# Side-chain swaps in a minibinder against a Listeriaceae acetyltransferase

A phenylalanine, the last of three in a row, marked an unusually aromatic helix on the target, a putative acetyltransferase from Listeriaceae. A 69-residue minibinder lay across this helix, with its N-terminal loop reaching toward the neighboring strands. All structures and binding effects described here were inferred by computation, and none was measured.

Target sequence: MEEVQLIDPIETKRLLLIPYYREYVEATIEGHAALEKRCGYKVAEEWPGIDFFFYLPFALEQMRDNPMDAQWTRLIVLKETGEVIGEIGGQGTPTETKEVELGYSIVPRCQNKGYMTEAIEAMIRWFISEKMTRITAKCFTYNLASKHVLQKSDFELDYCDKDIIYWYYPLPEDVV

Starting binder: MSSISFELSPEEREAIIKLMAKFLRKRGKEELAEKLLRGEANQEELREVVKIAIEEEGPKWYEIVEERL

In silico complex, binder last:
């Protein structure tokens, strides 16, 4: 139990990427005040978006027996305001497979300020330090902001299928 | 692999919303179902939707939606 409370945040120039502990997920379902009390940060009024609300039941299921899974999904805290403004994480079963799919979102008023690129680059460095052997991402063809962020973060196009662009991050040890 | 992305396609979101509205109507929550379908549910209302989804099917409702998409 105490081990879950010892996951180090990932810090960047402007951001803190804090672990999304199971009790934070429960508090998110409860309300902003509950989450603020549990995590010690303010929560942006617009957070979370509707898609992340639909993710929350799945997050609870993933964390049922694996408290260290809190390290794979993180809340993005803007240091300047002390607010949770988004989420970023690795999907799949990265502990077992060493393969991870990056997912992320940030509230609209915080977009186009370089925050998401900054968070992604920090998560990539962390994934590499955790010995991931495959790092991927996907975005919809019509999501130009996400496409630009992934390109700026040095992801390379893998393939397209229907309306989805699949990306991979080129790793130093791998020859693609 | 049964997982849900942090970002949904418009088709996925619409399918999930319709399913959630069905759960809400089963519970007699017609006004909330209409708000959800119109994209007008606020944060507190979305929290209620999530709680009902957990009670109805838990993670399995994702599988119902995924097959259509």
């Amino acid at each position: 139990m105490e081990e879950v409370q010892l996951i180090d945040p990932i810090e960047t120039k402007r951001l803190l990427l804090i672990p999304y502990y199971r009790e934070y997920v429960e508090a998110t379902i409860e309300g902003h005040a509950a989450l603020e009390k549990r995590c010690g940060y303010k929560v942006a009024e617009e957070w979370p978006g509707i898609d992340f609300f639909f993710y929350l039941p799945f997050a609870l299921e993933q964390m049922r027996d694996n408290p260290m899974d809190a390290q794979w999904t993180r809340l993005i805290v803007l240091k300047e305001t002390g607010e949770v403004i988004g989420e970023i994480g690795g999907q799949g079963t990265p502990t077992e497979t060493k393969e991870v799919e990056l997912g992320y979102s940030i509230v609209p008023r915080c977009q186009n300020k370089g925050y998401m690129t900054e968070a992604i680059e920090a998560m990539i460095r962390w994934f590499i330090s955790e010995k991931m052997t495959r790092i991927t991402a996907k975005c919809f063809t019509y999501n130009l902001a996400s496409k630009h962020v992934l390109q700026k973060s040095d992801f390379e196009l893998d393939y397209c299928d229907k309306d989805i662009i699949y990306w991979y991050y080129p790793l130093p040890e791998d020859v693609v | 692999m049964s997982s849900i992305s942090f970002e949904l396609s418009p088709e996925e979101r619409e399918a999930i919303i319709k399913l959630m509205a069905k759960f809400l109507r089963k519970r007699g929550k017609e006004e909330l179902a209409e708000k959800l379908l119109r994209g007008e549910a606020n944060q507190e209302e979305l929290r209620e939707v999530v709680k009902i989804a957990i009670e109805e099917e838990g993670p399995k409702w994702y599988e119902i939606v995924e097959e259509r998409l």

## The helical face

Step 1 combined Arg47→Met and Pro59→Arg, and predicted binding moved downward from the start. Met47 still touched target Ile29, Gly31 and Phe53 but could not replace arginine's hydrogen bond to the backbone of target Thr28. Arg59, like the proline, rested against target Glu61. Either swap could have caused the decline.

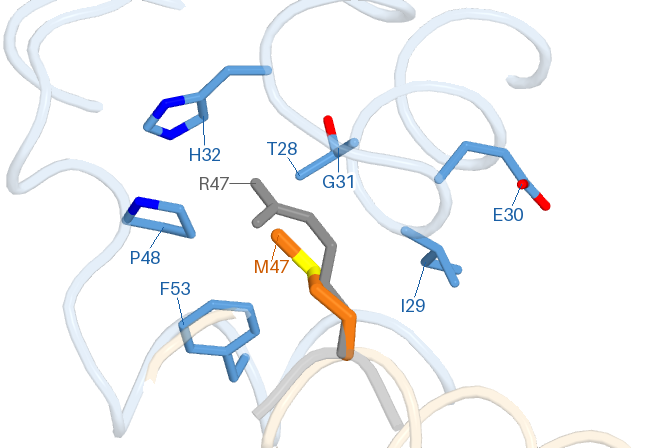
Arg47→Met near target Thr28, Ile29 and Phe53, with the old side chain gray, the new one orange and target residues blue. Here and below, any dashes link polar atoms that lie close in one sampled model; only those that persist from model to model count as bonds in the text.

Under Arg13→Pro and Arg47→Ile in step 2, modelled binding was severely impaired, and the binder could not be placed reliably. Arg13 had formed a salt bridge with target Asp51, and Arg47 had bonded to the target backbone. Losing these links, or distorting the first helix with proline, may have been responsible.

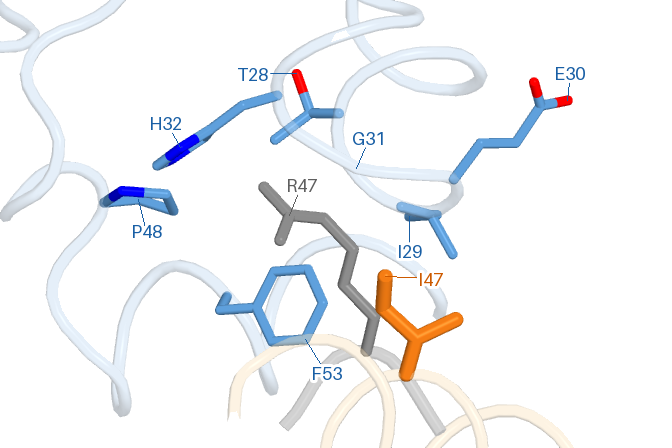
Arg47→Ile near target Thr28, Ile29 and Phe53.

## The N-terminal loop and the strand pocket

Given Phe6→Ala in step 3, predicted binding stayed level. Phe6 had occupied a pocket lined by target Phe52, Tyr55 and strand residues including Glu87, Gly89 and Gly103, whereas alanine only grazed target Asp51. New hydrogen bonds, from the binder's Ser3 backbone to target Gln91 and from its Ser5 to the target Tyr104 backbone, may have compensated.

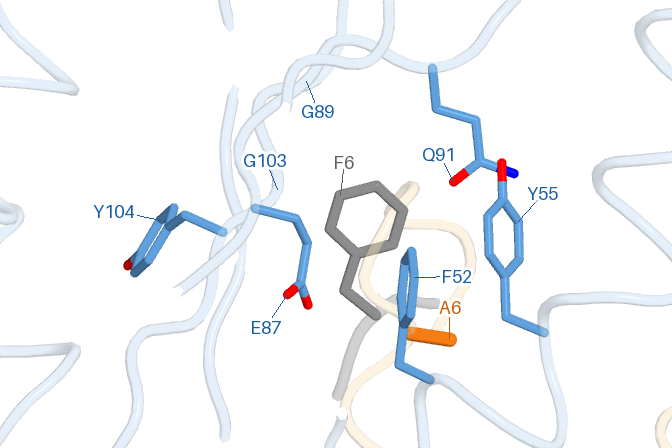
Phe6→Ala with target Phe52, Tyr55, Glu87 and Gly103.

Step 4, Phe6→Glu with Gln43→Arg, was computed to be equivalent to the start. The binder shifted, and Glu6 lay outside the pocket along target Lys138, Cys139 and Phe140, hydrogen-bonding to target Asn143. Arg43 kept glutamine's bonds to the backbone of target Glu46 and Pro48. The loop appeared able to adopt alternative arrangements.

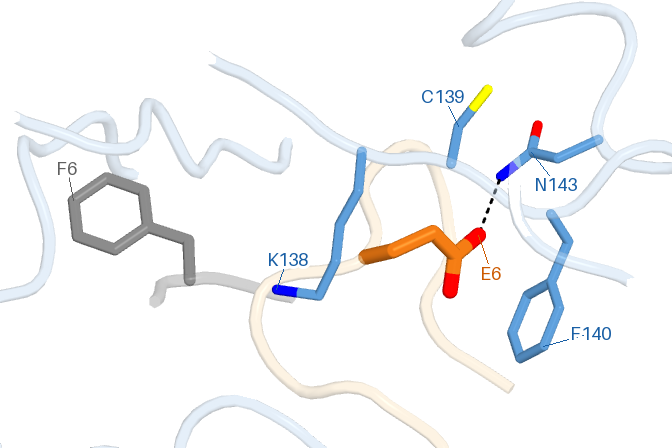
Phe6→Glu near target Lys138, Phe140 and Asn143, with the old binder laid onto the new pose.

For Phe6→Leu with Arg47→Tyr in step 5, expected binding was lower. Leucine reached only part of the pocket, and Tyr47 traded the bond to target Thr28 for one to target His32. Because position 6 had tolerated more drastic changes, losing Arg47 was the likelier cause, although that swap was not isolated.

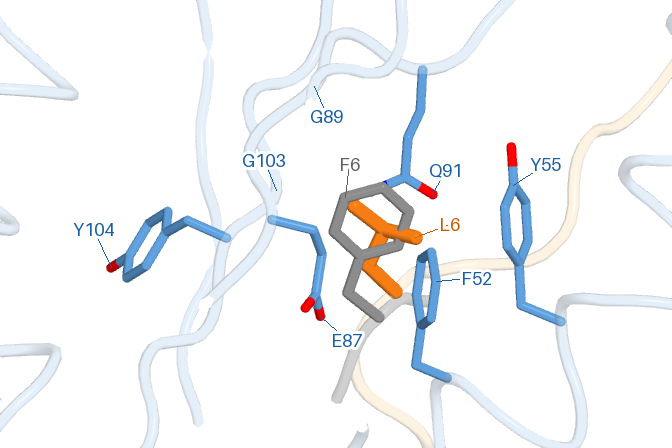
Phe6→Leu with target Phe52, Tyr55 and Gly103.

After Glu7→Trp in step 6, modelled binding moved upward relative to the start. Glu7 had touched target Phe140 and bonded to target Asn143. In a shifted pose, tryptophan took over the pocket from the binder's Phe6 and hydrogen-bonded to target Glu87, while its backbone bonded to target Asp51, Gln91 and Lys138. A broad ring probably suited a pocket with aromatic walls and glycines that left room. The swap was carried forward.

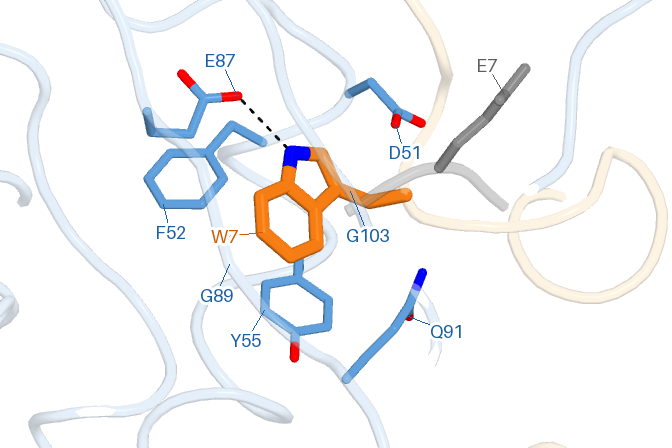
Glu7→Trp among target Phe52, Tyr55, Glu87 and Gln91, with the old binder laid onto the new pose.

Under Ile4→Asp and Gly58→Leu in step 7, predicted binding improved. Ile4 had leaned on target Tyr104, Gln111 and Met116, whereas Asp4 hydrogen-bonded to target Gln111 and the target Ile106 backbone. In the fourth helix, Leu58 met target Phe58, where glycine had made no lasting contact. Either the polar bonds or the added nonpolar cover could have helped. Both swaps joined Trp7 in the best design so far.

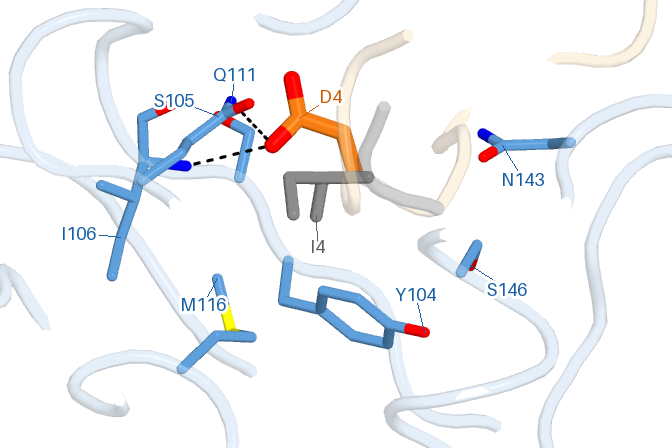
Ile4→Asp near target Ile106, Gln111 and Asn143.

## Around the target's aromatic helix

Given Tyr62→Ile in step 8, computed binding dropped. Tyr62, in the fourth helix, had lain against target Phe58, but isoleucine touched target Glu61 instead. The loss of contact between aromatic rings was a plausible cause.

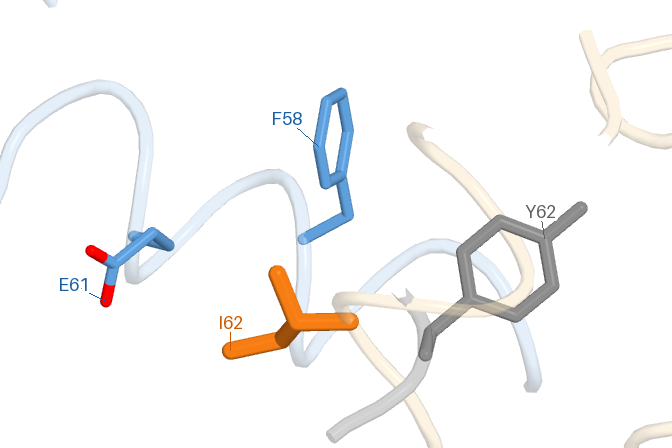
Tyr62→Ile beside target Phe58 and Glu61.

Step 9, Trp61→Tyr with Tyr62→Arg, was predicted to bind more weakly than the best design so far. Trp61 had lacked a stable contact in that design, while Tyr61 reached target Phe54, Pro57 and Phe58. Arg62 formed a salt bridge with target Glu61 but approached the like-charged target Arg64, and binder positions 58 and 62 both lost target Phe58. These costs may have outweighed the gains.

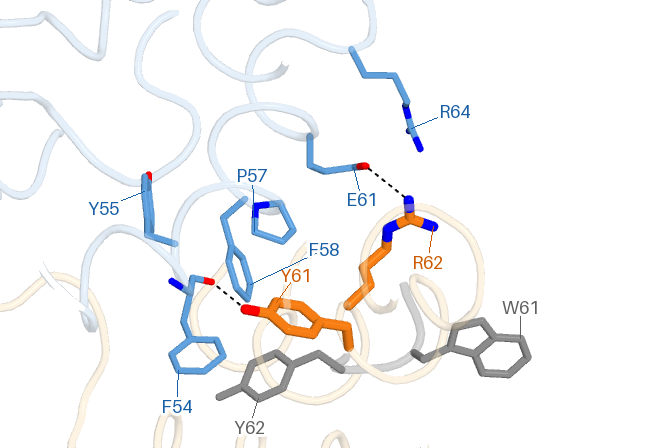
Trp61→Tyr and Tyr62→Arg with target Phe54, Phe58, Glu61 and Arg64.

For Ile16→Tyr in step 10, modelled binding was lower. This first-helix position kept its contact with target Phe58 and added target Phe54, including a hydrogen bond to its backbone. However, the binder's Met20 lost target Phe54 and its Leu8 lost target Tyr55, suggesting that the bulkier ring displaced its neighbors.

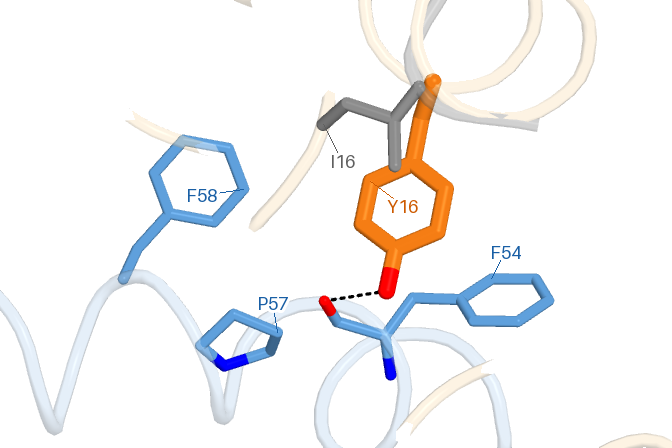
Ile16→Tyr with target Phe54, Pro57 and Phe58.

## Loop and helix contacts across the site

After Phe6→Ser and Pro59→Lys in step 11, predicted binding moved downward. In the best design so far, Phe6 had covered target Lys138, Cys139, Phe140 and Ile164. The pose shifted, and serine settled by target Tyr104. Lys59 retained target Glu61 but gave up proline's contacts with target Pro57 and Phe58. Both swaps removed nonpolar contact, so neither could be singled out.

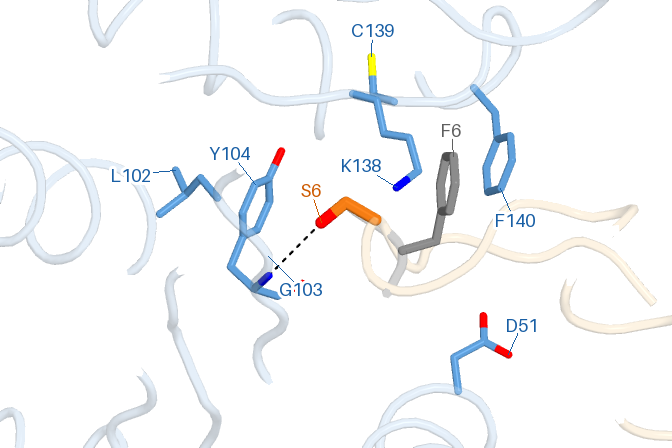
Phe6→Ser with target Tyr104, Lys138 and Phe140.

Under Trp7→Phe in step 12, expected binding was preserved. Phenylalanine occupied much the same pocket without the hydrogen bond to target Glu87, implying that the ring mattered more than that bond. Trp7 was retained.

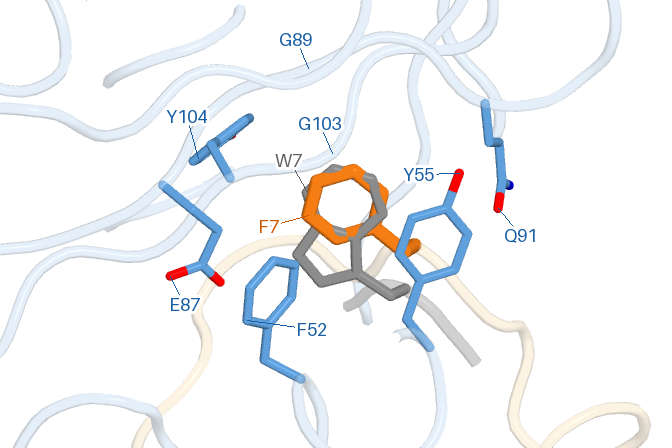
Trp7→Phe among target Phe52, Tyr55, Glu87 and Gln91.

Given Ile17→Glu in step 13, computed binding stayed level. Both side chains touched target Phe54 from the first helix, glutamate perhaps through its nonpolar stem. The swap was not kept.

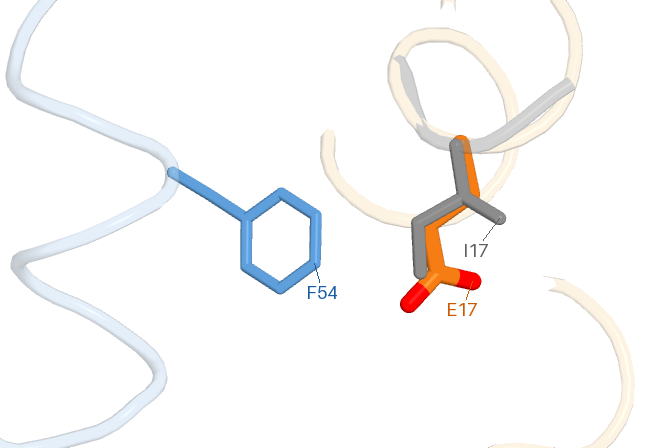
Ile17→Glu beside target Phe54.

Step 14, Asp4→Leu with Ile54→Val, was modelled as equivalent to the best design so far. Leu4 exchanged aspartate's side-chain hydrogen bonds for contact with target Tyr104, Met116 and Ala145, while Val54 still reached target Pro57 and Leu60. Position 4 thus seemed to accept either polar or nonpolar chemistry. Neither swap was carried forward.

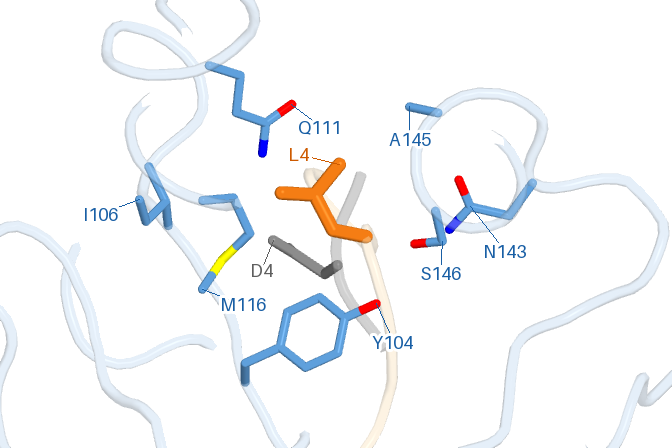
Asp4→Leu near target Tyr104, Gln111, Met116 and Ala145.

For Trp7→Glu with Leu58→Gly in step 15, predicted binding was far lower. Glu7 left the pocket for target Phe140, Gly58 lost target Phe58, and the pose shifted. Asp4 was the only remaining change from the start, and it could not sustain the gains alone.

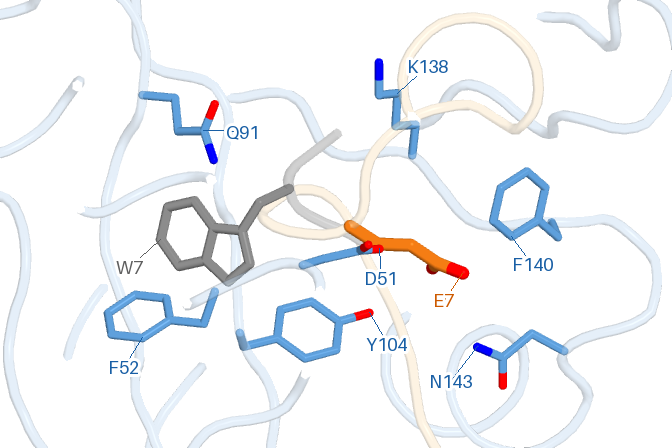
Trp7→Glu with target Asp51, Phe52, Gln91 and Phe140.

## The whole interface

The best design overall came from step 7 and carried Ile4→Asp, Glu7→Trp and Gly58→Leu. It was predicted to bind better than the start, with a confidently modelled interface.

Final binder: MSSDSFWLSPEEREAIIKLMAKFLRKRGKEELAEKLLRGEANQEELREVVKIAIEEELPKWYEIVEERL

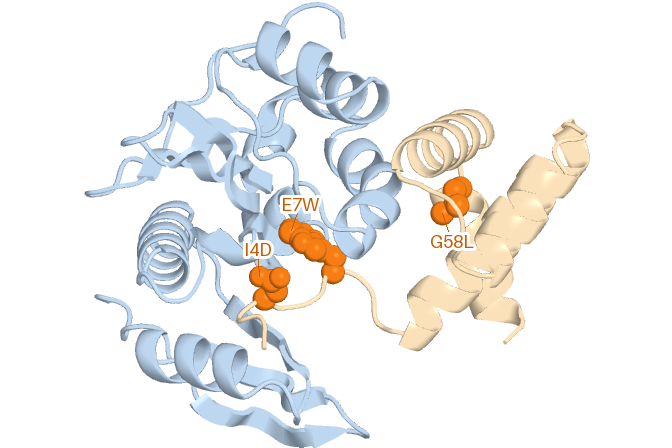
The final complex, with the target pale blue, the binder pale orange and the side chains that differ from the start as orange spheres.

The predictions favored an aromatic side chain, tryptophan or phenylalanine, at binder position 7, in the pocket beside target Phe52 and Tyr55. The binder's Phe6 then lay against target Phe140. They also favored close nonpolar cover of target Phe58, supplied by the binder's Ile16, Leu58, Pro59 and Tyr62, although only positions 16 and 62 were tested singly. Binder positions 4 and 17 accepted acidic or aliphatic residues, and position 54 accepted valine.

The predictions argued against tyrosine at binder position 16, against giving up the ring at 62, and strongly against stripping positions 7 and 58 together. On the less direct evidence of paired swaps, they favored keeping the binder's Arg13 beside target Asp51 and its Arg47 within reach of the target Thr28 backbone.